Mutating a minibinder against a TnsA endonuclease domain protein

The target was a TnsA endonuclease N-terminal domain-containing protein from Acetobacteraceae.

Target sequence: MRKFALGAVPTHGNWNPHFPAKPPKAKAKDKTASKQEKGKAPDEEEQDQPKTRTQVPTYYPPAKGAQRYERLRNYHHRDAAFLLDARHEVRGWTSTAEAIEVHWEGKDFKFIPDFIVHEETRSYALTILHPLAKLDARRKKRLAAVRAACERQGLGFVYLNRDEVTEDAALPGAKDLFYYRYWQWPDSLPFTVSTVAERHAPATLGELHRLLDGFATWQQLLAMVANGFVVADVSAGLGRNTPVLACRTKGWRT

Starting binder sequence: MVSIDDLDGLTDEEARDAAVEYYMHGRLKEAIRFLRRAAGEAPLSDEELRRLLNIYARPPDFR

Here is the predicted structure of the unmutated complex.
Amino acid sequence: MRKFALGAVPTHGNWNPHFPAKPPKAKAKDKTASKQEKGKAPDEEEQDQPKTRTQVPTYYPPAKGAQRYERLRNYHHRDAAFLLDARHEVRGWTSTAEAIEVHWEGKDFKFIPDFIVHEETRSYALTILHPLAKLDARRKKRLAAVRAACERQGLGFVYLNRDEVTEDAALPGAKDLFYYRYWQWPDSLPFTVSTVAERHAPATLGELHRLLDGFATWQQLLAMVANGFVVADVSAGLGRNTPVLACRTKGWRT
Amino acid sequence: MVSIDDLDGLTDEEARDAAVEYYMHGRLKEAIRFLRRAAGEAPLSDEELRRLLNIYARPPDFR
Repeated sequence: MRKFALGAVPTHGNWNPHFPAKPPKAKAKDKTASKQEKGKAPDEEEQDQPKTRTQVPTYYPPAKGAQRYERLRNYHHRDAAFLLDARHEVRGWTSTAEAIEVHWEGKDFKFIPDFIVHEETRSYALTILHPLAKLDARRKKRLAAVRAACERQGLGFVYLNRDEVTEDAALPGAKDLFYYRYWQWPDSLPFTVSTVAERHAPATLGELHRLLDGFATWQQLLAMVANGFVVADVSAGLGRNTPVLACRTKGWRT
Repeated sequence: MVSIDDLDGLTDEEARDAAVEYYMHGRLKEAIRFLRRAAGEAPLSDEELRRLLNIYARPPDFR
């Protein structure tokens, strides 16, 4: 089992879904007049990125997925996967999204989001934009068409630039949680932790650790967070002041 | 207090509540049985259950 040691103090996350202000208007163009331009939009949101040394595929083992491994395009998508596994709102996710048919300016094209994300009451497509893409009016309209297509399938649509992922305050803590996911703990620990937390409602991981009175080491408590037995808000960082929101007797993988 | 005869019919929450009630009345053996019922298959010794009862039953500001 691979171990990673991370030590940075995280800051606030920027992970909020967006919804369009209003739905896109009905079809504006005769698509027979633009047939030869099908799928060739110059500012497409598809993953047709230049191949470079930094785009080596990675196999990532999700905490919150049915697949043993998710194939990720590059290290920016891996950073997003770390964040998805750490976000308490996320119940599940996949990087193997099906193409979404989008109608825009009389043309049809296929859009493949980078992730599909499932929260308790909603699901959304998540796309990490190319780092050189500027959001001018035309690109915003194209993204609105993508959002409308997602909404017809019951999906929200979220997009982030790479800096919003790599500079997310939660990212260092998310990487730490990946490391502690594989830390060993007594089989009884989820019951012990949830029993103490239900009674005493500690506000933070530090308070919970103190209340446990030696039933868990700090590392074992972080393992409880990483595996979903302790629900913590890591958006401002992972440490003794990290808020505890809930405890569960079943984790992400059970 | 919930009877020991009703042990198997309790929810986990009811079993924990019963465990505390017996513990507060000095009936440690019964308290441990109810907490063990709430623990299900969790492998806790009687001593660990006693330690957990002490933490669980404690008023909120004592730790």

All structures and binding outcomes described here were computed predictions, and none was measured in an experiment.

The binder variant A38I+R63N was disfavored by the calculation relative to the starting design, which remained the template. Ala38, in the binder's third helix, lay against Phe191 of the target, and the larger isoleucine found no additional partner. At the binder's C-terminus, asparagine removed a positive charge from beside the target's Arg210 but formed no lasting contact. Binder Arg58 also gained a salt bridge to target Asp213. These changes looked harmless or helpful, so the contacts did not explain the loss.

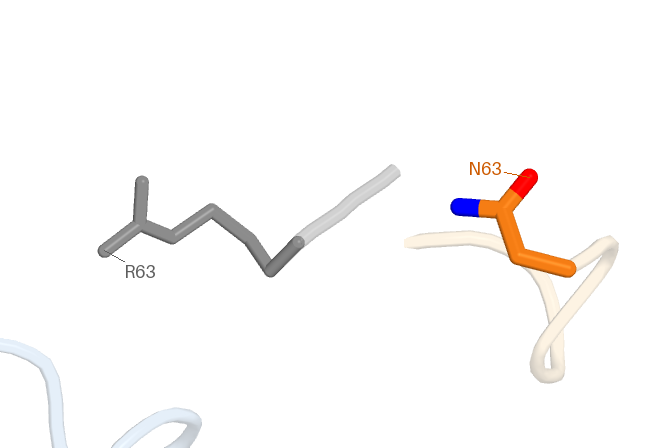
R63N with the old binder laid onto the new pose and no target residue near enough to draw; close-ups show old side chains in gray, new ones in orange and target residues in blue. These views use one predicted model apiece and draw its polar contacts as dashes; the text follows the consensus of the predictions, so the two can differ.

E13D+A42F was predicted to bind more tightly and became the template. In the loop after the binder's third helix, Ala42 had reached only the target's Ser188, whereas phenylalanine also covered Pro190, Phe191 and Thr249. Asp13, in the second helix, sat near the like-charged target Glu198, and the salt bridge from binder Arg16 to that glutamate disappeared. Binder Arg58 gained a backbone hydrogen bond to target Arg199. The ring's wider nonpolar contact was a plausible source of the gain, although this pair did not separate the two mutations.

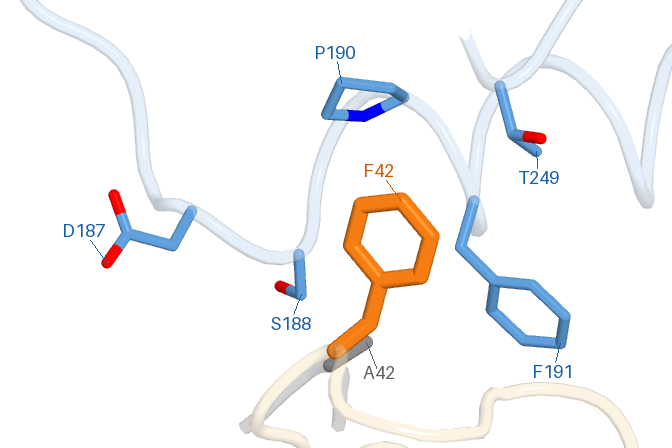
A42F beside target residues Asp187, Ser188, Pro190, Phe191 and Thr249.

L44T+P60V was strongly disfavored, and the calculation could no longer place the binder with confidence. The binder's loop residue Leu44 had rested on Ser188 and Phe191 of the target, while Pro60, in the tail, only grazed the target's Arg199 and His200. A shorter, more polar threonine may have covered Phe191 poorly, but replacing proline could also have loosened the tail.

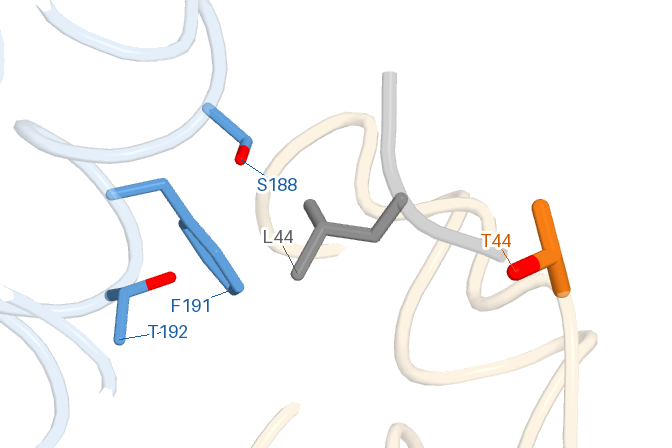
L44T laid onto the earlier design's pose, with target Ser188, Phe191 and Thr192.

The single mutation A39V was predicted to bind far more weakly and gave no reliable model of the complex. The methyl group of Ala39, in the binder's third helix, had sat directly against target Phe191. Valine branches close to the backbone and suits a helix less well than alanine, so it may have crowded the ring or disturbed the helix.

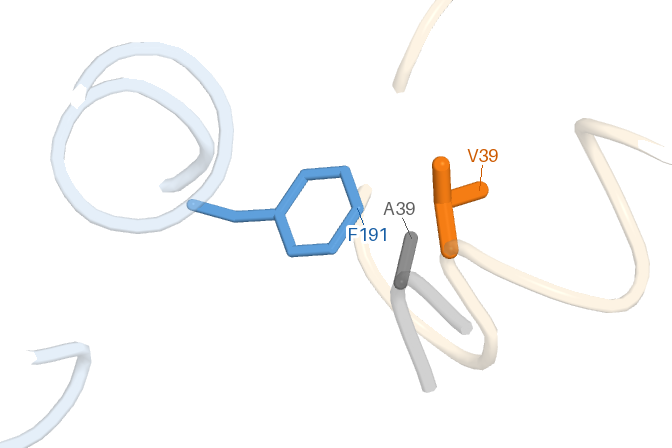
A39V next to target Phe191.

The calculation disfavored A57D. Ala57, in the binder's fourth helix, had made a backbone hydrogen bond to target Arg199. Aspartate might have been expected to pair with that arginine, but it kept only a marginal contact, and binder Leu52 lost its hold on target Phe215. In the same model, binder Arg16 and Arg58 formed salt bridges to target Glu198 and Asp213, while binder Arg63 approached the like-charged target Arg210. The new ion pairs apparently did not make up for the losses.

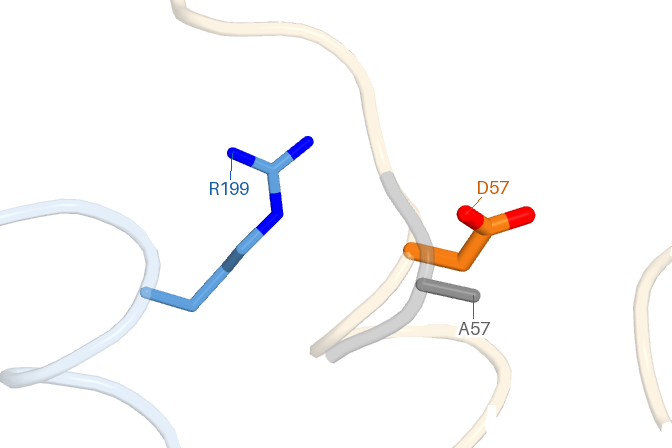
A57D next to target Arg199.

Y56F was predicted to bind more weakly than the template. Tyr56, also in the binder's fourth helix, lay across target Thr195 and Arg199, made a backbone hydrogen bond to Arg199, and in this template hydrogen-bonded to target Glu198. Phenylalanine kept the packing and the backbone bond but had no hydroxyl to offer Glu198, which paired with binder Arg16 instead. The hydroxyl therefore seemed useful when an aromatic ring occupied this position.

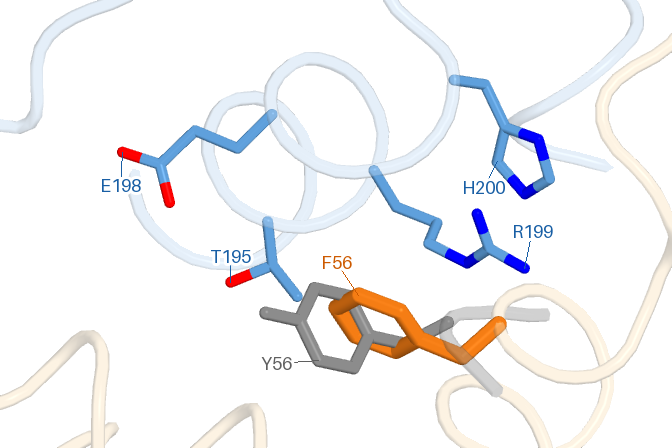
Y56F among target Thr195, Glu198, Arg199 and His200.

With R51V+I55E, predicted binding fell sharply and no dependable pose remained. Both positions lay in the binder's fourth helix. Arg51 had hydrogen-bonded to the backbone of target Asp213 and leaned on Phe215, while Ile55 had packed against target Val196 and Phe215 and made a backbone hydrogen bond to His200. Valine could not supply arginine's side-chain bond, and glutamate would have brought a charge onto a hydrophobic surface. Either change could have been responsible.

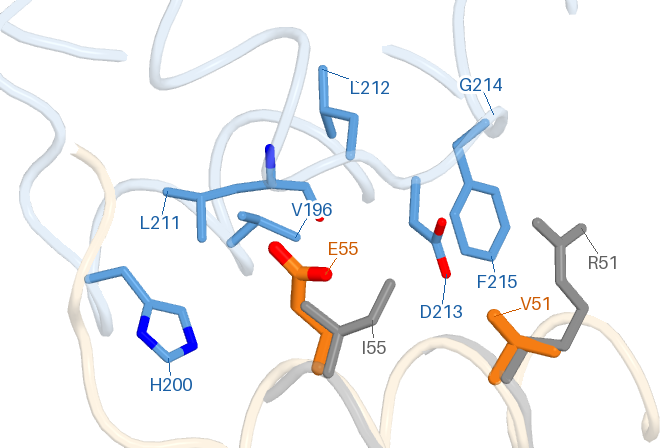
R51V+I55E laid onto the earlier design's pose, with target Val196, His200 and Leu211 through Phe215.

A39Y was disfavored, although the binder still docked. Tyrosine kept alanine's contact with target Phe191, extended to Ser188 and hydrogen-bonded to Thr192. However, the binder's nearby Phe42 left target Phe191 and Thr249 and picked up Asp187. Salt bridges from binder Arg16 and Asp17 to target Glu198 and Arg199 did not rescue the variant. The tyrosine probably won its contacts at the expense of its neighbor.

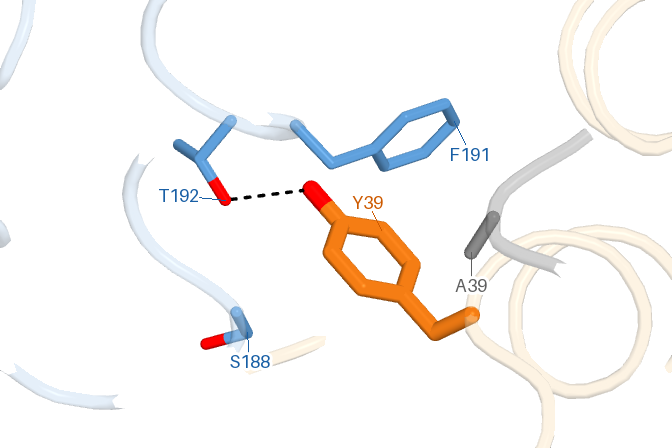
A39Y with target Ser188, Phe191 and Thr192.

Y56F+R58K was also predicted to bind more weakly. Lysine in the binder's tail preserved the hydrogen bond that Arg58 had made to target Arg199, as expected for a bond made through the backbone. Phe56 again lacked tyrosine's bond to target Glu198, and binder Arg16 again paired with that residue. The result resembled Y56F alone, giving no sign that lysine compensated.

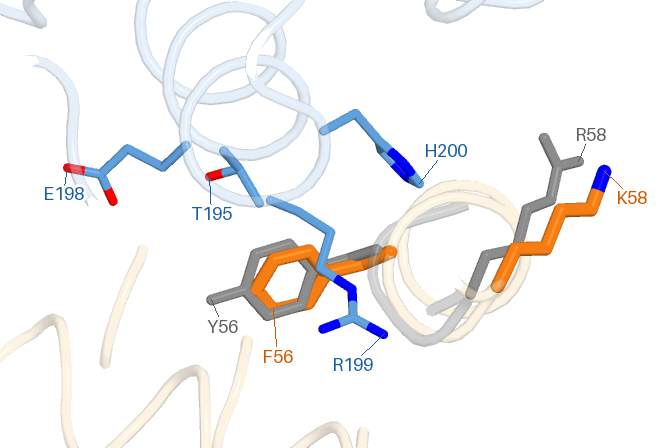
Y56F+R58K with target Thr195, Glu198, Arg199 and His200.

V20I+D61N was favored by the calculation and became the template, carrying Asp13 and Phe42 forward with it. Val20, in the binder's second helix, had made no persistent contact, and isoleucine only just reached target Arg199. In the tail, Asp61 had brushed target His200 and Arg210, whereas asparagine had no regular partner. Such faint contacts did not account for the improvement, and neither mutation could be credited alone.

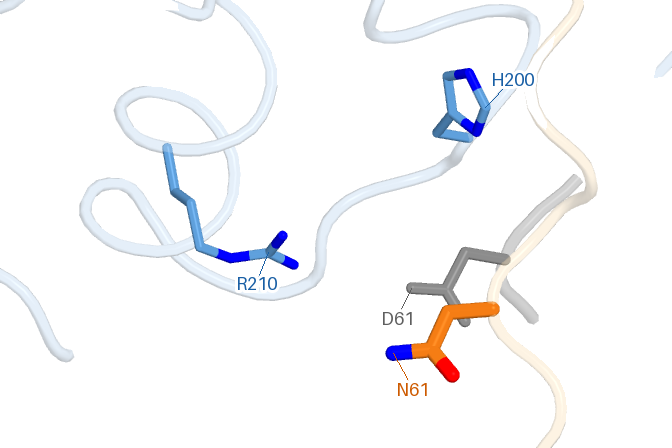
D61N near target His200 and Arg210.

R16Y+A39V was heavily disfavored, leaving the binder's position uncertain. In the template, Arg16 of the binder's second helix rested on target Thr195, and Ala39 on target Phe191. Because A39V alone had already disrupted the predicted complex, valine was a sufficient explanation, and little could be learned about tyrosine at position 16.

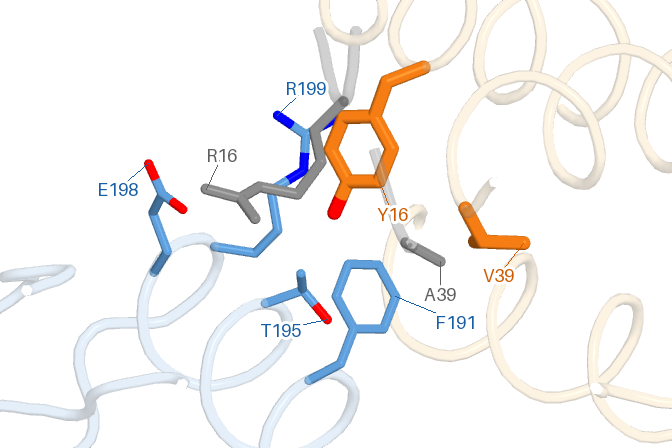
R16Y+A39V with target Phe191, Thr195, Glu198 and Arg199.

For F42A+R51K, the prediction was much weaker binding. Returning binder position 42 to alanine gave up target Pro190, Phe191 and Thr249, leaving only Ser188. Lys51 still lay on target Phe215 but lost the hydrogen bond to the Asp213 backbone, showing that the same charge did not ensure the same interaction. Binder Arg16 gained a hydrogen bond to target Thr195. The result was consistent with useful roles for both Phe42 and Arg51, without dividing the cost between them.

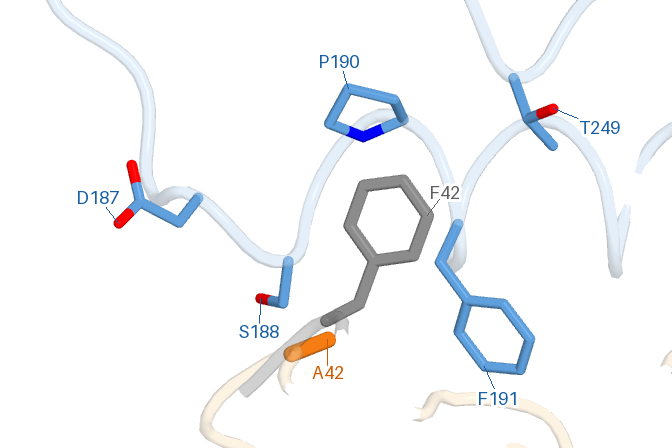
F42A with target Asp187, Ser188, Pro190, Phe191 and Thr249.

A39L was strongly disfavored. Leucine touched target Ser188 as well as Phe191, but the binder shifted on the target. Its Asp12 and Arg16 moved onto Phe191, while its Phe42 lost both Pro190 and Phe191. Valine, tyrosine and leucine had now all fared worse than alanine, which suggested that this position had room for only a small side chain in the template's arrangement. The penalty did not simply follow size, since tyrosine cost the least.

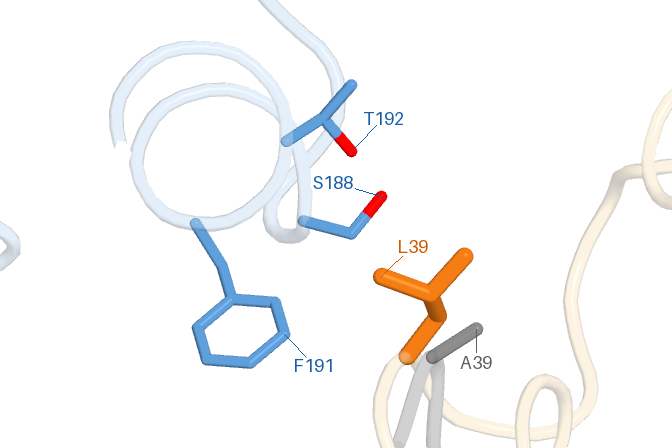
A39L with the old binder laid onto the new pose, beside target Ser188, Phe191 and Thr192.

S3D left predicted binding essentially unchanged, and the template was kept. Neither serine nor aspartate at this position near the binder's N-terminus engaged the target, so the added charge probably lay too far from the interface to matter.

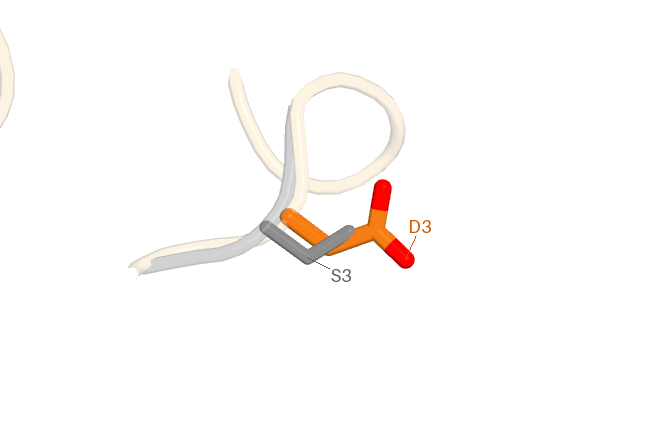
S3D, with no target residue close enough to be drawn.

L52F was predicted to bind far more weakly, and no convincing docked structure emerged. Leu52 projected from the binder's fourth helix into the middle of the site, among target Phe191, Thr192, Thr195 and Phe215. Phenylalanine was still hydrophobic, but its broad, rigid ring probably did not fit a space enclosed on several sides.

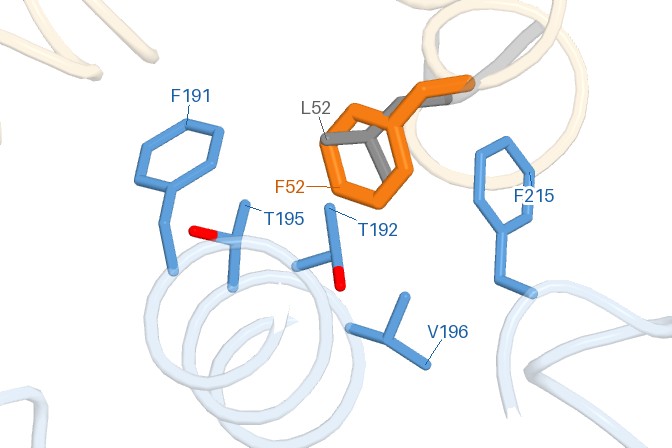
L52F among target Phe191, Thr192, Thr195, Val196 and Phe215.

Y56L was strongly favored by the calculation and became the template. Leucine retained tyrosine's packing against target Thr195 and Arg199, along with the backbone hydrogen bond to Arg199, and additionally reached Val196. Tyrosine's bond to target Glu198 was already absent from the preceding template's model. Binder Phe42 lost contact with target Pro190, and binder Leu52 with Thr195, yet the net predicted gain was large. Since phenylalanine had been disfavored here, removing the hydroxyl was unlikely to be the reason. More probably, the branched aliphatic side chain fitted against Val196 in a way that a flat ring could not.

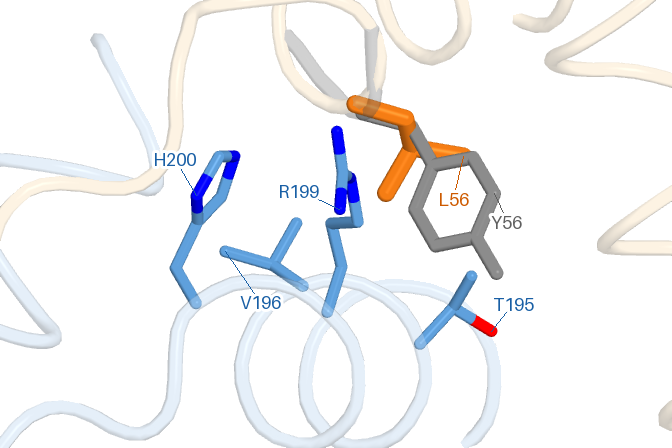
Y56L with target Thr195, Val196, Arg199 and His200.

The calculation strongly disfavored L52N+I55L. Binder Asn52 hydrogen-bonded to target Thr192 but gave up leucine's contacts with Phe191 and Phe215. Leu55 kept most of isoleucine's interactions, exchanging target Asp213 for Leu212. Binder Arg51 also lost its bond to the Asp213 backbone, and scattered new packing elsewhere did not compensate. A polar group in the hydrophobic center seemed the likelier cause, although neither mutation was tested separately.

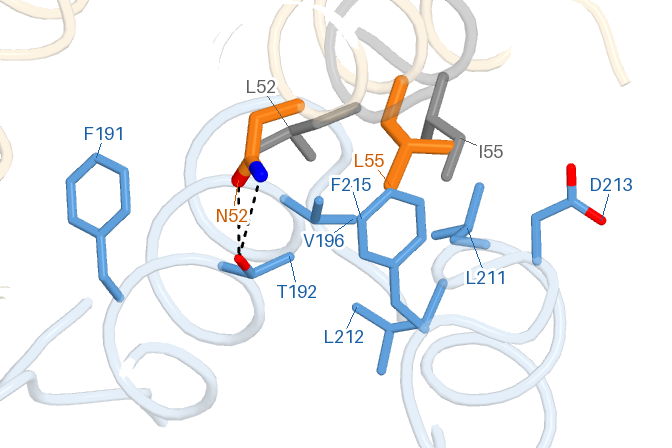
L52N+I55L with target Phe191, Thr192, Val196, Leu211, Leu212, Asp213 and Phe215.

L56W+P60K was predicted to bind much more weakly. Like the other rings tried at binder position 56, tryptophan contacted target Thr195 and Arg199 but missed Val196. The binder's Leu52 regained target Thr195 while losing Phe215. In the tail, Lys60 lay against target Arg199, which proline had only skimmed, bringing like charges together. The loss agreed with a preference for leucine at position 56, but the lysine may have contributed.

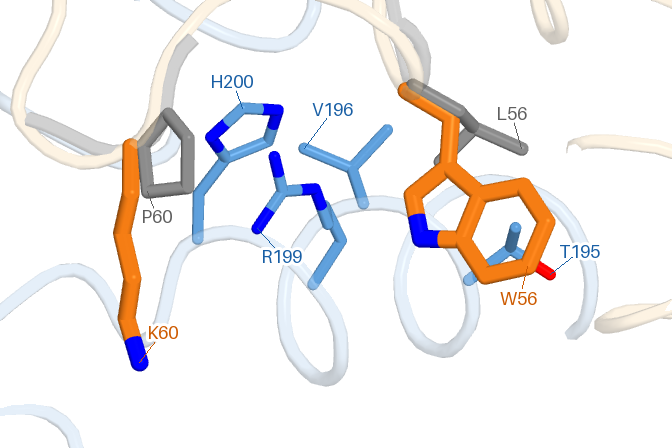
L56W+P60K with target Thr195, Val196, Arg199 and His200.

The best design was therefore the Y56L template, which carried E13D+V20I+A42F+Y56L+D61N. It had a confidently modelled interface and was predicted to bind far more tightly than the starting design.

Final binder sequence: MVSIDDLDGLTDDEARDAAIEYYMHGRLKEAIRFLRRAAGEFPLSDEELRRLLNILARPPNFR

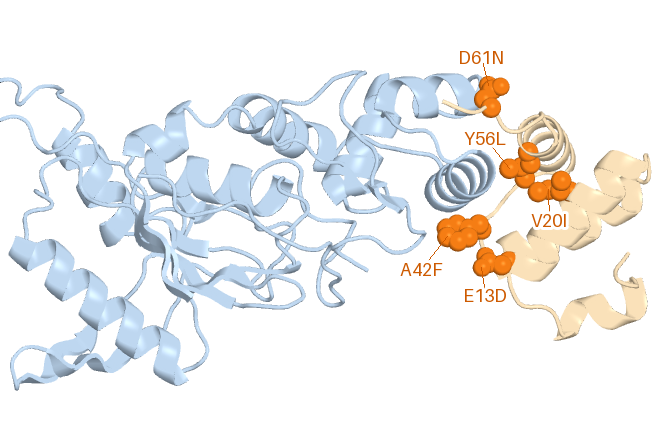
The whole final complex, with the target in pale blue, the binder in pale orange and the side chains that differ from the start as orange spheres.

For this target, the predictions favored closely fitted nonpolar side chains along the helix bearing Phe191, Thr192, Thr195 and Val196, and against the loop residue Phe215. The binder's fourth helix supplied Leu52 between the target's phenylalanines, Ile55 against Val196 and Phe215, and Leu56 against Thr195, Val196 and Arg199. Around target Phe191, the preferred arrangement combined a small Ala39 and an aromatic Phe42 with Ala38 and Leu44. Single mutations supported the choices at binder positions 39, 52 and 56, whereas the evidence for 38, 42, 44, 51 and 55 came from paired mutations.

At the rim, the favored design kept Arg51 bonded to the backbone of target Asp213, and used its own backbone at positions 55 and 56 to bond to target His200 and Arg199. Its Arg58 and Arg63 paired with target Asp213 and Glu207, although extra salt bridges had also appeared in disfavored variants and were a poor guide. The predictions argued against enlarging Ala39, placing a ring at 52, exchanging Leu56 for an aromatic residue, or putting aspartate at 57 and, less certainly, against polar or charged side chains at 44, 52 and 55.